User: The target is a DUF192 domain-containing protein from Chloroflexota: MVRVGSLDFPVETAVKADDRIRGLSGRASLDAGTGMLFIFEKAERLRFWMREMEIPLDMVWISEDCRVVDVSENVPFPDPETSLEDLPRYAPESPAKYVLEINGGEAADLGLGVGDEVEFLNAIAGRFDC
The starting antibody Fv, numbered sequentially along each chain, is: VH: DVQLQESGPSLVKPSQTLSLTCSVTGDSISNDYWSWIRKFPGNRLEYMGYVYNPRSKKYNPSLKSRISITRDTSKNQYYLDLNSVTTEDTATYYCANYRPFYWGQGTLVTVSA VL: DIVLTQSPATLSVTPGNSVSLSCRASQSVLQFFHWYQQKSHESPRLLIKYILRRASGIPSRFRGRGRGTRFRLSINSVETEDFGMYFCQQLFGGSATFGGGTKLEIK

Predicted starting complex, target first:
Amino acid sequence: MVRVGSLDFPVETAVKADDRIRGLSGRASLDAGTGMLFIFEKAERLRFWMREMEIPLDMVWISEDCRVVDVSENVPFPDPETSLEDLPRYAPESPAKYVLEINGGEAADLGLGVGDEVEFLNAIAGRFDC
Amino acid sequence: DVQLQESGPSLVKPSQTLSLTCSVTGDSISNDYWSWIRKFPGNRLEYMGYVYNPRSKKYNPSLKSRISITRDTSKNQYYLDLNSVTTEDTATYYCANYRPFYWGQGTLVTVSA
Amino acid sequence: DIVLTQSPATLSVTPGNSVSLSCRASQSVLQFFHWYQQKSHESPRLLIKYILRRASGIPSRFRGRGRGTRFRLSINSVETEDFGMYFCQQLFGGSATFGGGTKLEIK
């Protein structure tokens, strides 16, 4: 469970490199109100892509201080014919250690934004730095 | 501003397929999930299902294999096909985005011999 | 399947009085819960999204509250334009359902 402000999201986690690379690729849908939390070892200007994605996503970029530092809203999935070299890359305005991916448009609809506090709950409580 | 408009027949005979079109203006249908919702006599609302693309669909289990929701991005339209209708399918049919925060005006479809 | 149970089915009120409508979910929907109003001969209109967030143009006399499985819609000082049907709705975890509705009518 990831809490962003007063909002709770059940998540799958992607901690290992293989899991982070796979992400949500090839998923036909993402259930409303759920997401994937990507966890890195250090904060940096991460670069994400939508490789093999079939649905649009919001990318919520979270600092090592457990605050939202940027949101990439309604990121489109690519044309299947796009080469790996030509895939757009998405990055936060500030260094991030975590990324929460949710359905495209949910962040705006919920009023989720930069500055919101982030807390990891339940199975991930106390296992990472939030 | 996103606007949705239903079109199709107002009368369908039992055992036929009910087919409706939703025309979307003000945004591309590629930017959201799109749904069909119906209101029965007696004011009960039923969420029928939604589509994003051919692989990203979800249908109400009560409609099982009778329902198909499809889209045509070149026309900015999406469609409802409901097979093997009965008088119990008489309702006002709405198109909407999937949440559904934006609604069409609705179209009454009567299933009668 | 998440069942939403609205109560009461009908609520008669004199304009100027306040009312509260209930909706109960058969299991938790977290914050993914919304309220709609439908007046005669109109499409449903979003009133409140995500339990408590009023939609654009909705008067402050409409207030939502709740958490998890129990939700309420309050209307302070009911006005004549408020009469009609009220529906709760959830969209969570691949489930999408409406409540059975509450009819708000003049006493």
């Amino acid at each position: 469970m990831v809490r962003v402000g007063s909002l709770d999201f059940p998540v799958e986690t992607a901690v290992k490199a293989d899991d982070r690379i796979r992400g949500l690729s090839g998923r036909a849908s993402l259930d409303a109100g759920t997401g994937m939390l990507f966890i890195f070892e250090k904060a940096e200007r991460l670069r994400f892509w939508m490789r093999e994605m079939e649905i649009p996503l919001d990318m919520v970029w979270i600092s090592e201080d457990c605050r939202v530092v940027d949101v990439s809203e309604n990121v489109p999935f690519p044309d299947p014919e796009t080469s790996l070299e030509d895939l757009p890359r998405y990055a936060p305005e500030s260094p991030a250690k975590y990324v929460l991916e949710i359905n495209g448009g949910e962040a705006a609809d919920l009023g989720l934004g930069v500055g919101d506090e982030v807390e990891f709950l339940n199975a991930i409580a106390g296992r990472f730095d939030c | 501003d996103v606007q949705l408009q239903e079109s199709g027949p107002s009368l369908v005979k039992p055992s036929q397929t009910l087919s409706l079109t939703c025309s979307v203006t003000g945004d591309s249908i590629s930017n959201d999930y799109w749904s069909w919702i119906r209101k029965f006599p007696g004011n009960r609302l039923e969420y029928m299902g939604y589509v994003y693309n051919p692989r990203s669909k979800k249908y109400n289990p009560s409609l099982k294999s009778r329902i198909s929701i499809t889209r045509d991005t070149s026309k900015n339209q999406y469609y409802l096909d409901l097979n093997s209708v009965t008088t119990e399918d008489t309702a006002t049919y709405y198109c909407a985005n999937y949440r559904p925060f934006y609604w069409g005006q609705g179209t009454l479809v009567t299933v009668s011999a | 399947d998440i069942v939403l149970t609205q109560s009461p089915a009908t609520l008669s009120v004199t304009p100027g009085n306040s009312v509260s409508l209930s909706c109960r979910a058969s299991q938790s929907v977290l914050q993914f819960f919304h309220w709609y109003q439908q007046k005669s001969h109109e499409s449903p209109r979003l009133l409140i999204k995500y339990i408590l967030r009023r939609a654009s143009g909705i008067p402050s006399r409409f207030r939502g509250r709740g958490r998890g499985t129990r939700f309420r819609l309050s209307i302070n000082s009911v006005e004549t334009e408020d009469f009609g049907m009220y529906f709760c709705q959830q969209l969570f975890g691949g489930s999408a359902t409406f409540g059975g509705g509450t009819k708000l009518e003049i006493k």
How does it sit?

Advisor: VH CDR-H2 meets the target's loops around Ala28, Glu54 and Phe77. VL CDR-L1 and CDR-L3 cover target Leu7 to Pro10 and Ala32 to Gly33. VL CDR-L2 rests against the target's helical Asp109 and Leu110, and VH Arg99 pairs with that aspartate. All structures and outcomes here are predictions, with no measured affinities behind them.

User: VL Gly93 hydrogen-bonds to target Ala32, backbone to backbone. How would you characterise the impact of p.Gly93Tyr on the bound state?

Advisor: It is predicted to be destabilised, so the start remains the incumbent. The mutant has no reliable placement, leaving the cause unclear.

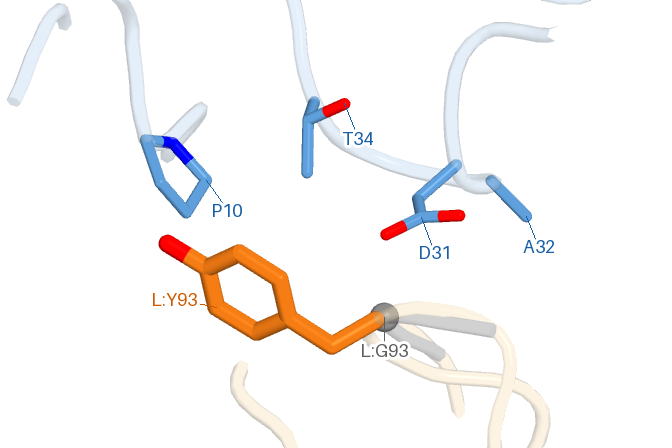
VL p.Gly93Tyr near target Asp31 and Ala32, with the old side chain gray, the new one orange and target residues blue. Each close-up shows one of several predicted models, with close polar atoms joined by dashes; the text follows the consensus of the predictions, so the two can differ.

User: VH Ser56 touches target Ala28 and hydrogen-bonds to its backbone. How's binding affected by p.Ser56Asn?

Advisor: Very positively, in the prediction, making this the incumbent. Asn56 keeps both interactions and also reaches target Ser29, so the longer polar side chain probably fits this loop better. VL Phe92 gains target Gly33, while VH Asn53 loses its bond to target Glu54 and VL Leu91 draws back from target Ala32.

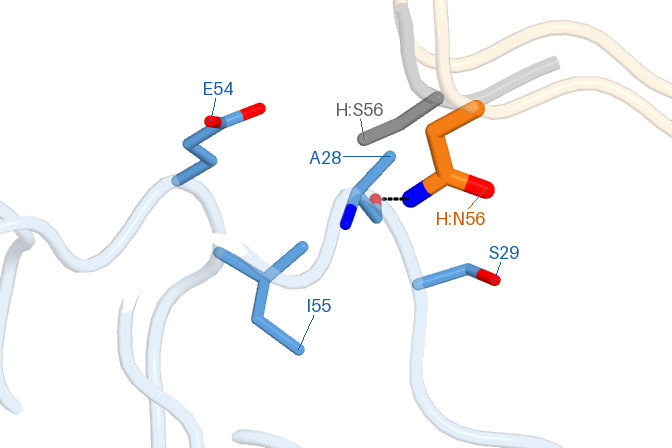
VH p.Ser56Asn near target Ala28 and Ser29.

User: Back at VL Gly93, with its backbone bond to target Ala32, does p.Gly93Ser confer improved recognition?

Advisor: No, predicted recognition worsens sharply. The bond survives, though VL framework residue Arg67 loses a salt bridge to target Asp8. The local contacts don't explain so large a drop.

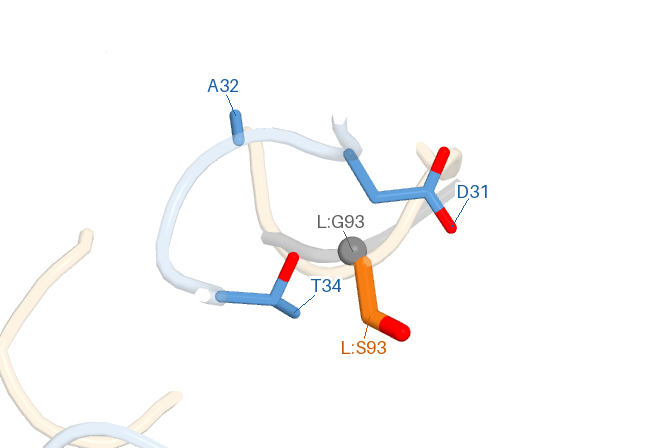
VL p.Gly93Ser near target Asp31, Ala32 and Thr34.

User: VL Leu30 lies against target Asp8 and Pro10, and VL Gly94 grazes target Asp31. Can p.Leu30Phe/p.Gly94Lys be regarded as beneficial for engagement?

Advisor: Yes, it is predicted to be beneficial and becomes the incumbent. Phe30 extends the packing to target Met1, and Lys94 forms a salt bridge with Asp31, although VH Tyr98 loses contact with target Ala32. Broader packing and charge pairing could both help, but their shares can't be separated.

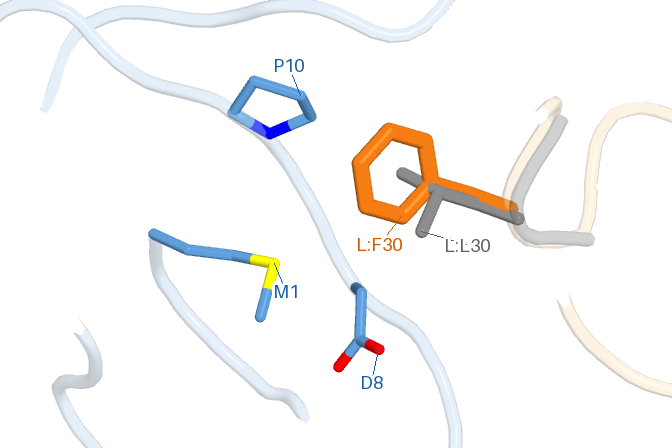
VL p.Leu30Phe near target Met1, Asp8 and Pro10.

User: VL Phe30 now covers target Met1, Asp8 and Pro10. What does p.Phe30Ser do to the bound state?

Advisor: The model has it greatly destabilised, with no dependable pose. Serine is probably too small and polar to cover that patch.

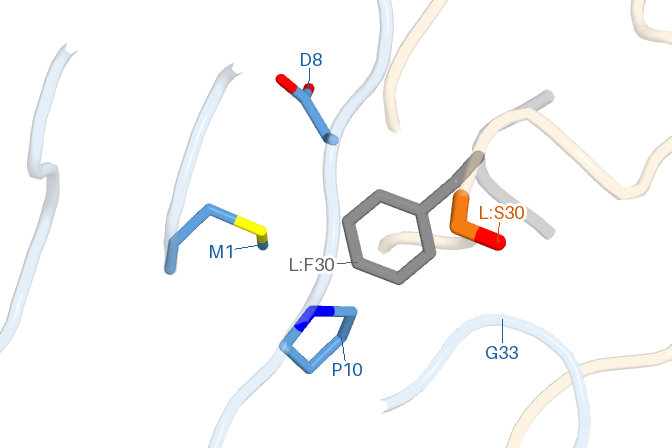
VL p.Phe30Ser near target Met1, Asp8 and Pro10.

User: VL Gly93 still bonds to target Ala32's backbone. How's binding affected by p.Gly93Arg?

Advisor: It isn't, really, as modelled, so the incumbent stays. Arg93 keeps the bond and lies against target Asp31 and Thr34, but VL Lys94 loses its salt bridge, perhaps cancelling any gain. Size alone evidently doesn't decide what this position tolerates.

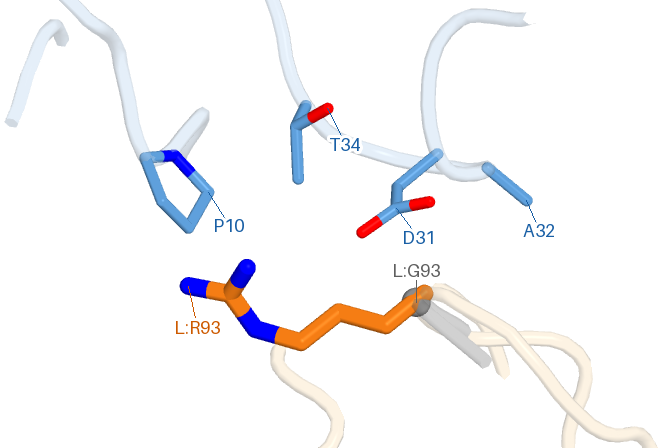
VL p.Gly93Arg near target Asp31, Ala32 and Thr34.

User: VH Tyr52 rests on target Phe77. Does p.Tyr52Asn improve recognition?

Advisor: No, computed recognition is far worse, and the binder's position becomes uncertain. A small amide likely can't replace an aromatic ring against this hydrophobic residue.

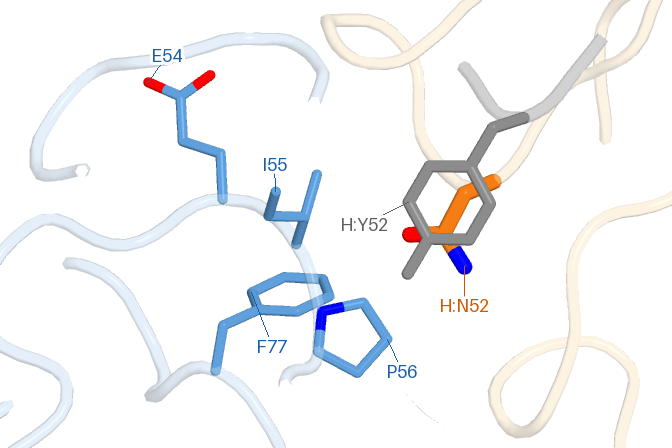
VH p.Tyr52Asn near target Pro56 and Phe77.

User: VL Tyr50 contacts target Asp109 and Leu110, while VL Arg53 bonds to Asp109's backbone and touches Leu110. Is p.Tyr50Glu/p.Arg53Ala beneficial for engagement?

Advisor: No, it is expected to be highly detrimental, and no trustworthy pose emerges. Stripping away packing while putting an acid near Asp109 is a plausible cause, though neither mutation can be blamed individually.

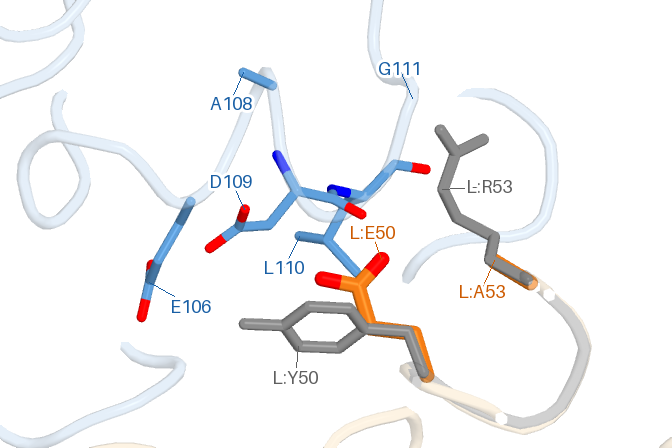
VL p.Tyr50Glu/p.Arg53Ala, laid onto the earlier design's pose, near target Asp109 and Leu110.

User: VL Phe92 sits against target Pro10 and Gly33. How would you characterise the impact of p.Phe92Gly?

Advisor: The predicted bound state is severely destabilised and can't be placed with confidence. Glycine removes the ring's packing surface and may also loosen CDR-L3.

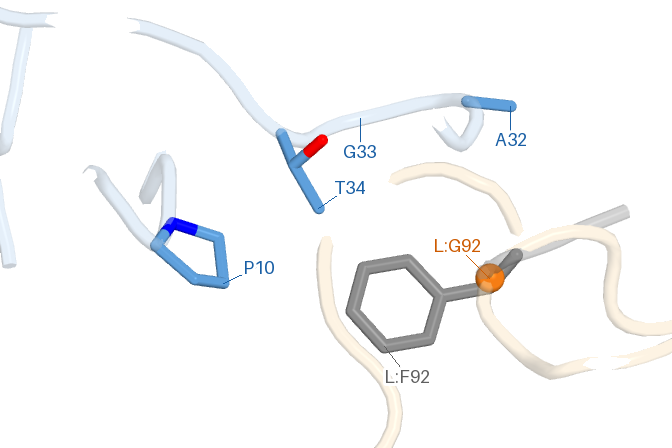
VL p.Phe92Gly near target Pro10 and Gly33.

User: VH Asn53 only brushes target Glu54, and VL Lys94 pairs with target Asp31. How's binding affected by VH p.Asn53Leu/VL p.Lys94Glu?

Advisor: Very negatively, by prediction. Leu53 reaches target Phe77, but Glu94 puts a negative charge beside Asp31, and VH Asn56 loses target Ser29. Repulsion is a likely contributor, though the charge reversal isn't tested alone.

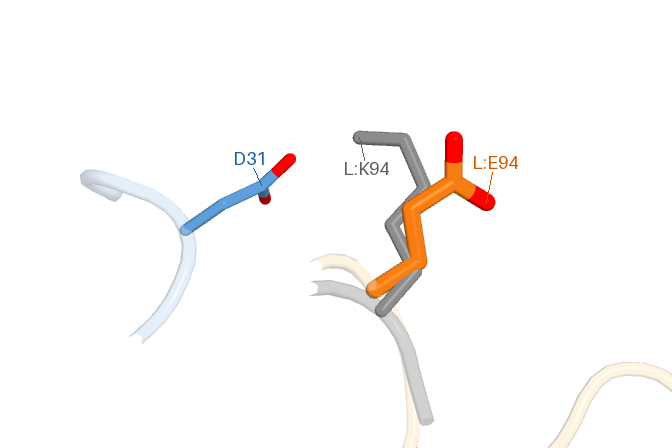
VL p.Lys94Glu near target Asp31.

User: VL Tyr50 lies on target Asp109 and Leu110. Does p.Tyr50Lys confer improved recognition?

Advisor: No, modelled recognition worsens greatly, leaving no credible pose. A positive charge near Asp109 apparently can't substitute for tyrosine's packing.

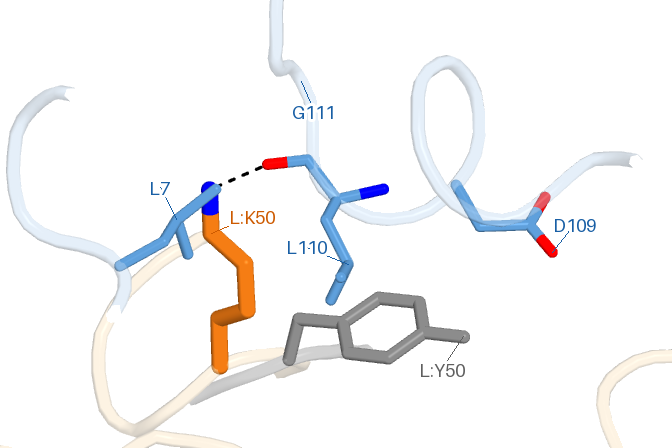
VL p.Tyr50Lys near target Asp109 and Leu110.

User: At that same tyrosine, against target Asp109 and Leu110, can VL p.Tyr50Leu be regarded as beneficial?

Advisor: No, it is predicted to be strongly detrimental. Leu50 touches target Leu7 and Leu110 but leaves Asp109. VL Arg53 gains hydrogen bonds to target Ser6 and Leu110, and VH Arg99 settles against Asp109, yet VH Arg55 and Asn56 lose their packing on the target's Ala28 loop. Tyrosine's shape may hold the whole Fv in register.

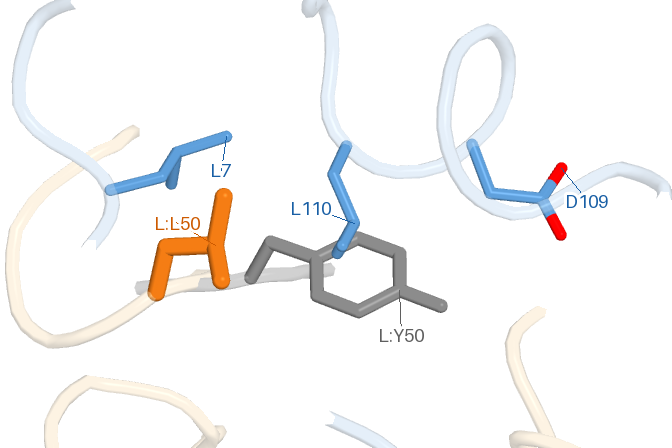
VL p.Tyr50Leu near target Leu7, Asp109 and Leu110.

User: VL Phe32 contacts target Phe9 and Gly33. What is the impact of p.Phe32Met on the bound state?

Advisor: It is stabilised in the prediction, and this mutant becomes the incumbent. Met32 trades Phe9 for target Ala32 while keeping Gly33, and VL Phe92 gains target Thr34. A flexible hydrophobic chain may follow this loop more closely than a rigid ring.

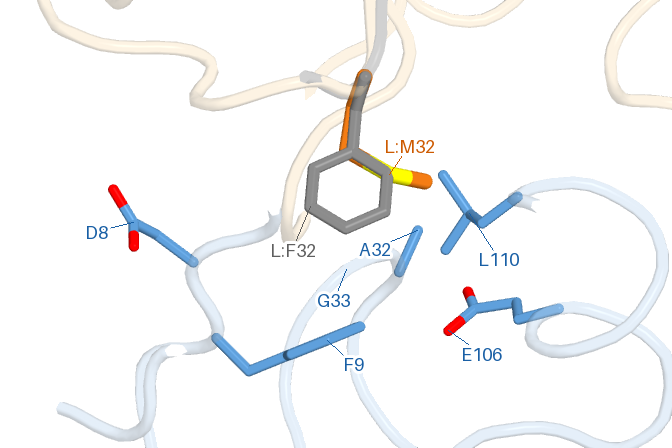
VL p.Phe32Met near target Phe9, Ala32 and Gly33.

User: VH Arg55 touches target Ala28 and forms a salt bridge with target Glu54, while VL Leu91 skims target Ala32. How's binding affected by VH p.Arg55Tyr/VL p.Leu91Tyr?

Advisor: Negatively, as computed. The new tyrosines only graze those alanines, the salt bridge goes, and VH Tyr52 loses target Phe77. The missing charge pair may matter, but either mutation could be responsible.

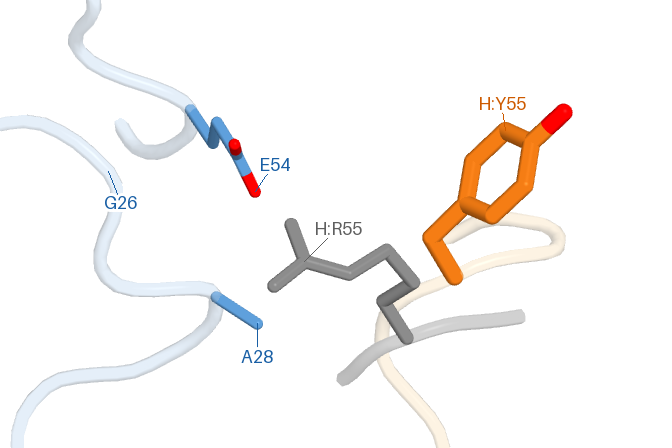
VH p.Arg55Tyr near target Ala28 and Glu54.

User: VH Asn56 bonds to target Ala28's backbone and touches Ala28 and Ser29. VL Phe30 covers target Met1, Asp8 and Pro10. Does VH p.Asn56Met/VL p.Phe30Met improve recognition?

Advisor: No, predicted recognition falls steeply. Met56 touches target Ala28 and Ile55 but gives up the hydrogen bond and Ser29. Met30 loses Asp8, and VL Phe92 loses target Thr34. Losses at either site could account for the drop.

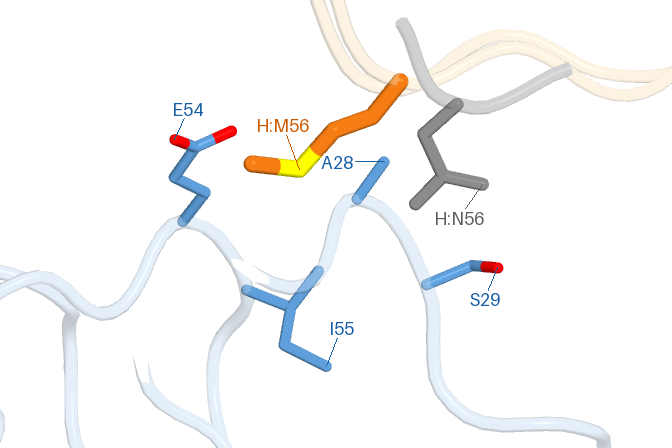
VH p.Asn56Met near target Ala28, Ser29 and Ile55.

User: VH Tyr52 lies against target Pro56 and Phe77. Can p.Tyr52Phe be regarded as beneficial for engagement?

Advisor: No, it is predicted to be inconsequential, so the incumbent stays. Phe52 keeps both contacts. Given the result with asparagine, the ring seems to matter and the hydroxyl seems dispensable.

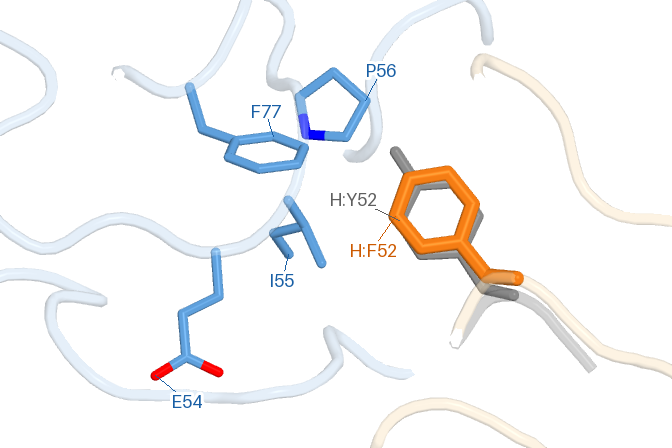
VH p.Tyr52Phe near target Pro56 and Phe77.

User: Which design comes out best?

Advisor: The incumbent, carrying VH p.Ser56Asn and VL p.Leu30Phe/p.Phe32Met/p.Gly94Lys. It is predicted to bind far better than the start, with a confidently modelled interface.

Its sequences are: VH: DVQLQESGPSLVKPSQTLSLTCSVTGDSISNDYWSWIRKFPGNRLEYMGYVYNPRNKKYNPSLKSRISITRDTSKNQYYLDLNSVTTEDTATYYCANYRPFYWGQGTLVTVSA VL: DIVLTQSPATLSVTPGNSVSLSCRASQSVFQMFHWYQQKSHESPRLLIKYILRRASGIPSRFRGRGRGTRFRLSINSVETEDFGMYFCQQLFGKSATFGGGTKLEIK

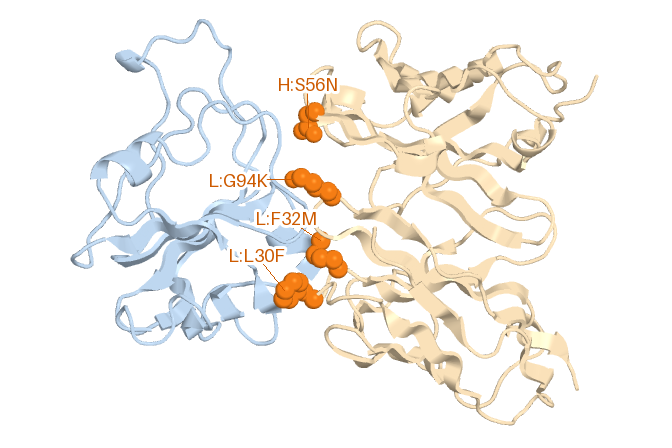
The whole final complex, with the target pale blue, the binder pale orange and side chains that differ from the start as orange spheres.

User: What does this target want from a binder?

Advisor: The predictions favor aromatic rings at the main packing sites: Tyr or Phe at VH 52 against target Pro56 and Phe77, VL Phe30 and Phe92 around target Pro10, and VL Tyr50 on target Asp109 and Leu110. They prefer VH Asn56 for bonding to target Ala28's backbone, and flexible VL Met32 beside target Ala32 and Gly33.

The favored design also meets the target's acids with positive charges: VH Arg55 at Glu54, VH Arg99 at Asp109, VL Arg67 at Asp8 and VL Lys94 at Asp31, though none is mutated alone. VL 93 bonds through its backbone and accepts Gly or Arg.

The predictions disfavor Ser or Tyr at VL 93, small replacements for the packing rings, and Lys or Leu at VL 50. On evidence from paired mutations only, they also argue against acids facing target Asp31 or Asp109.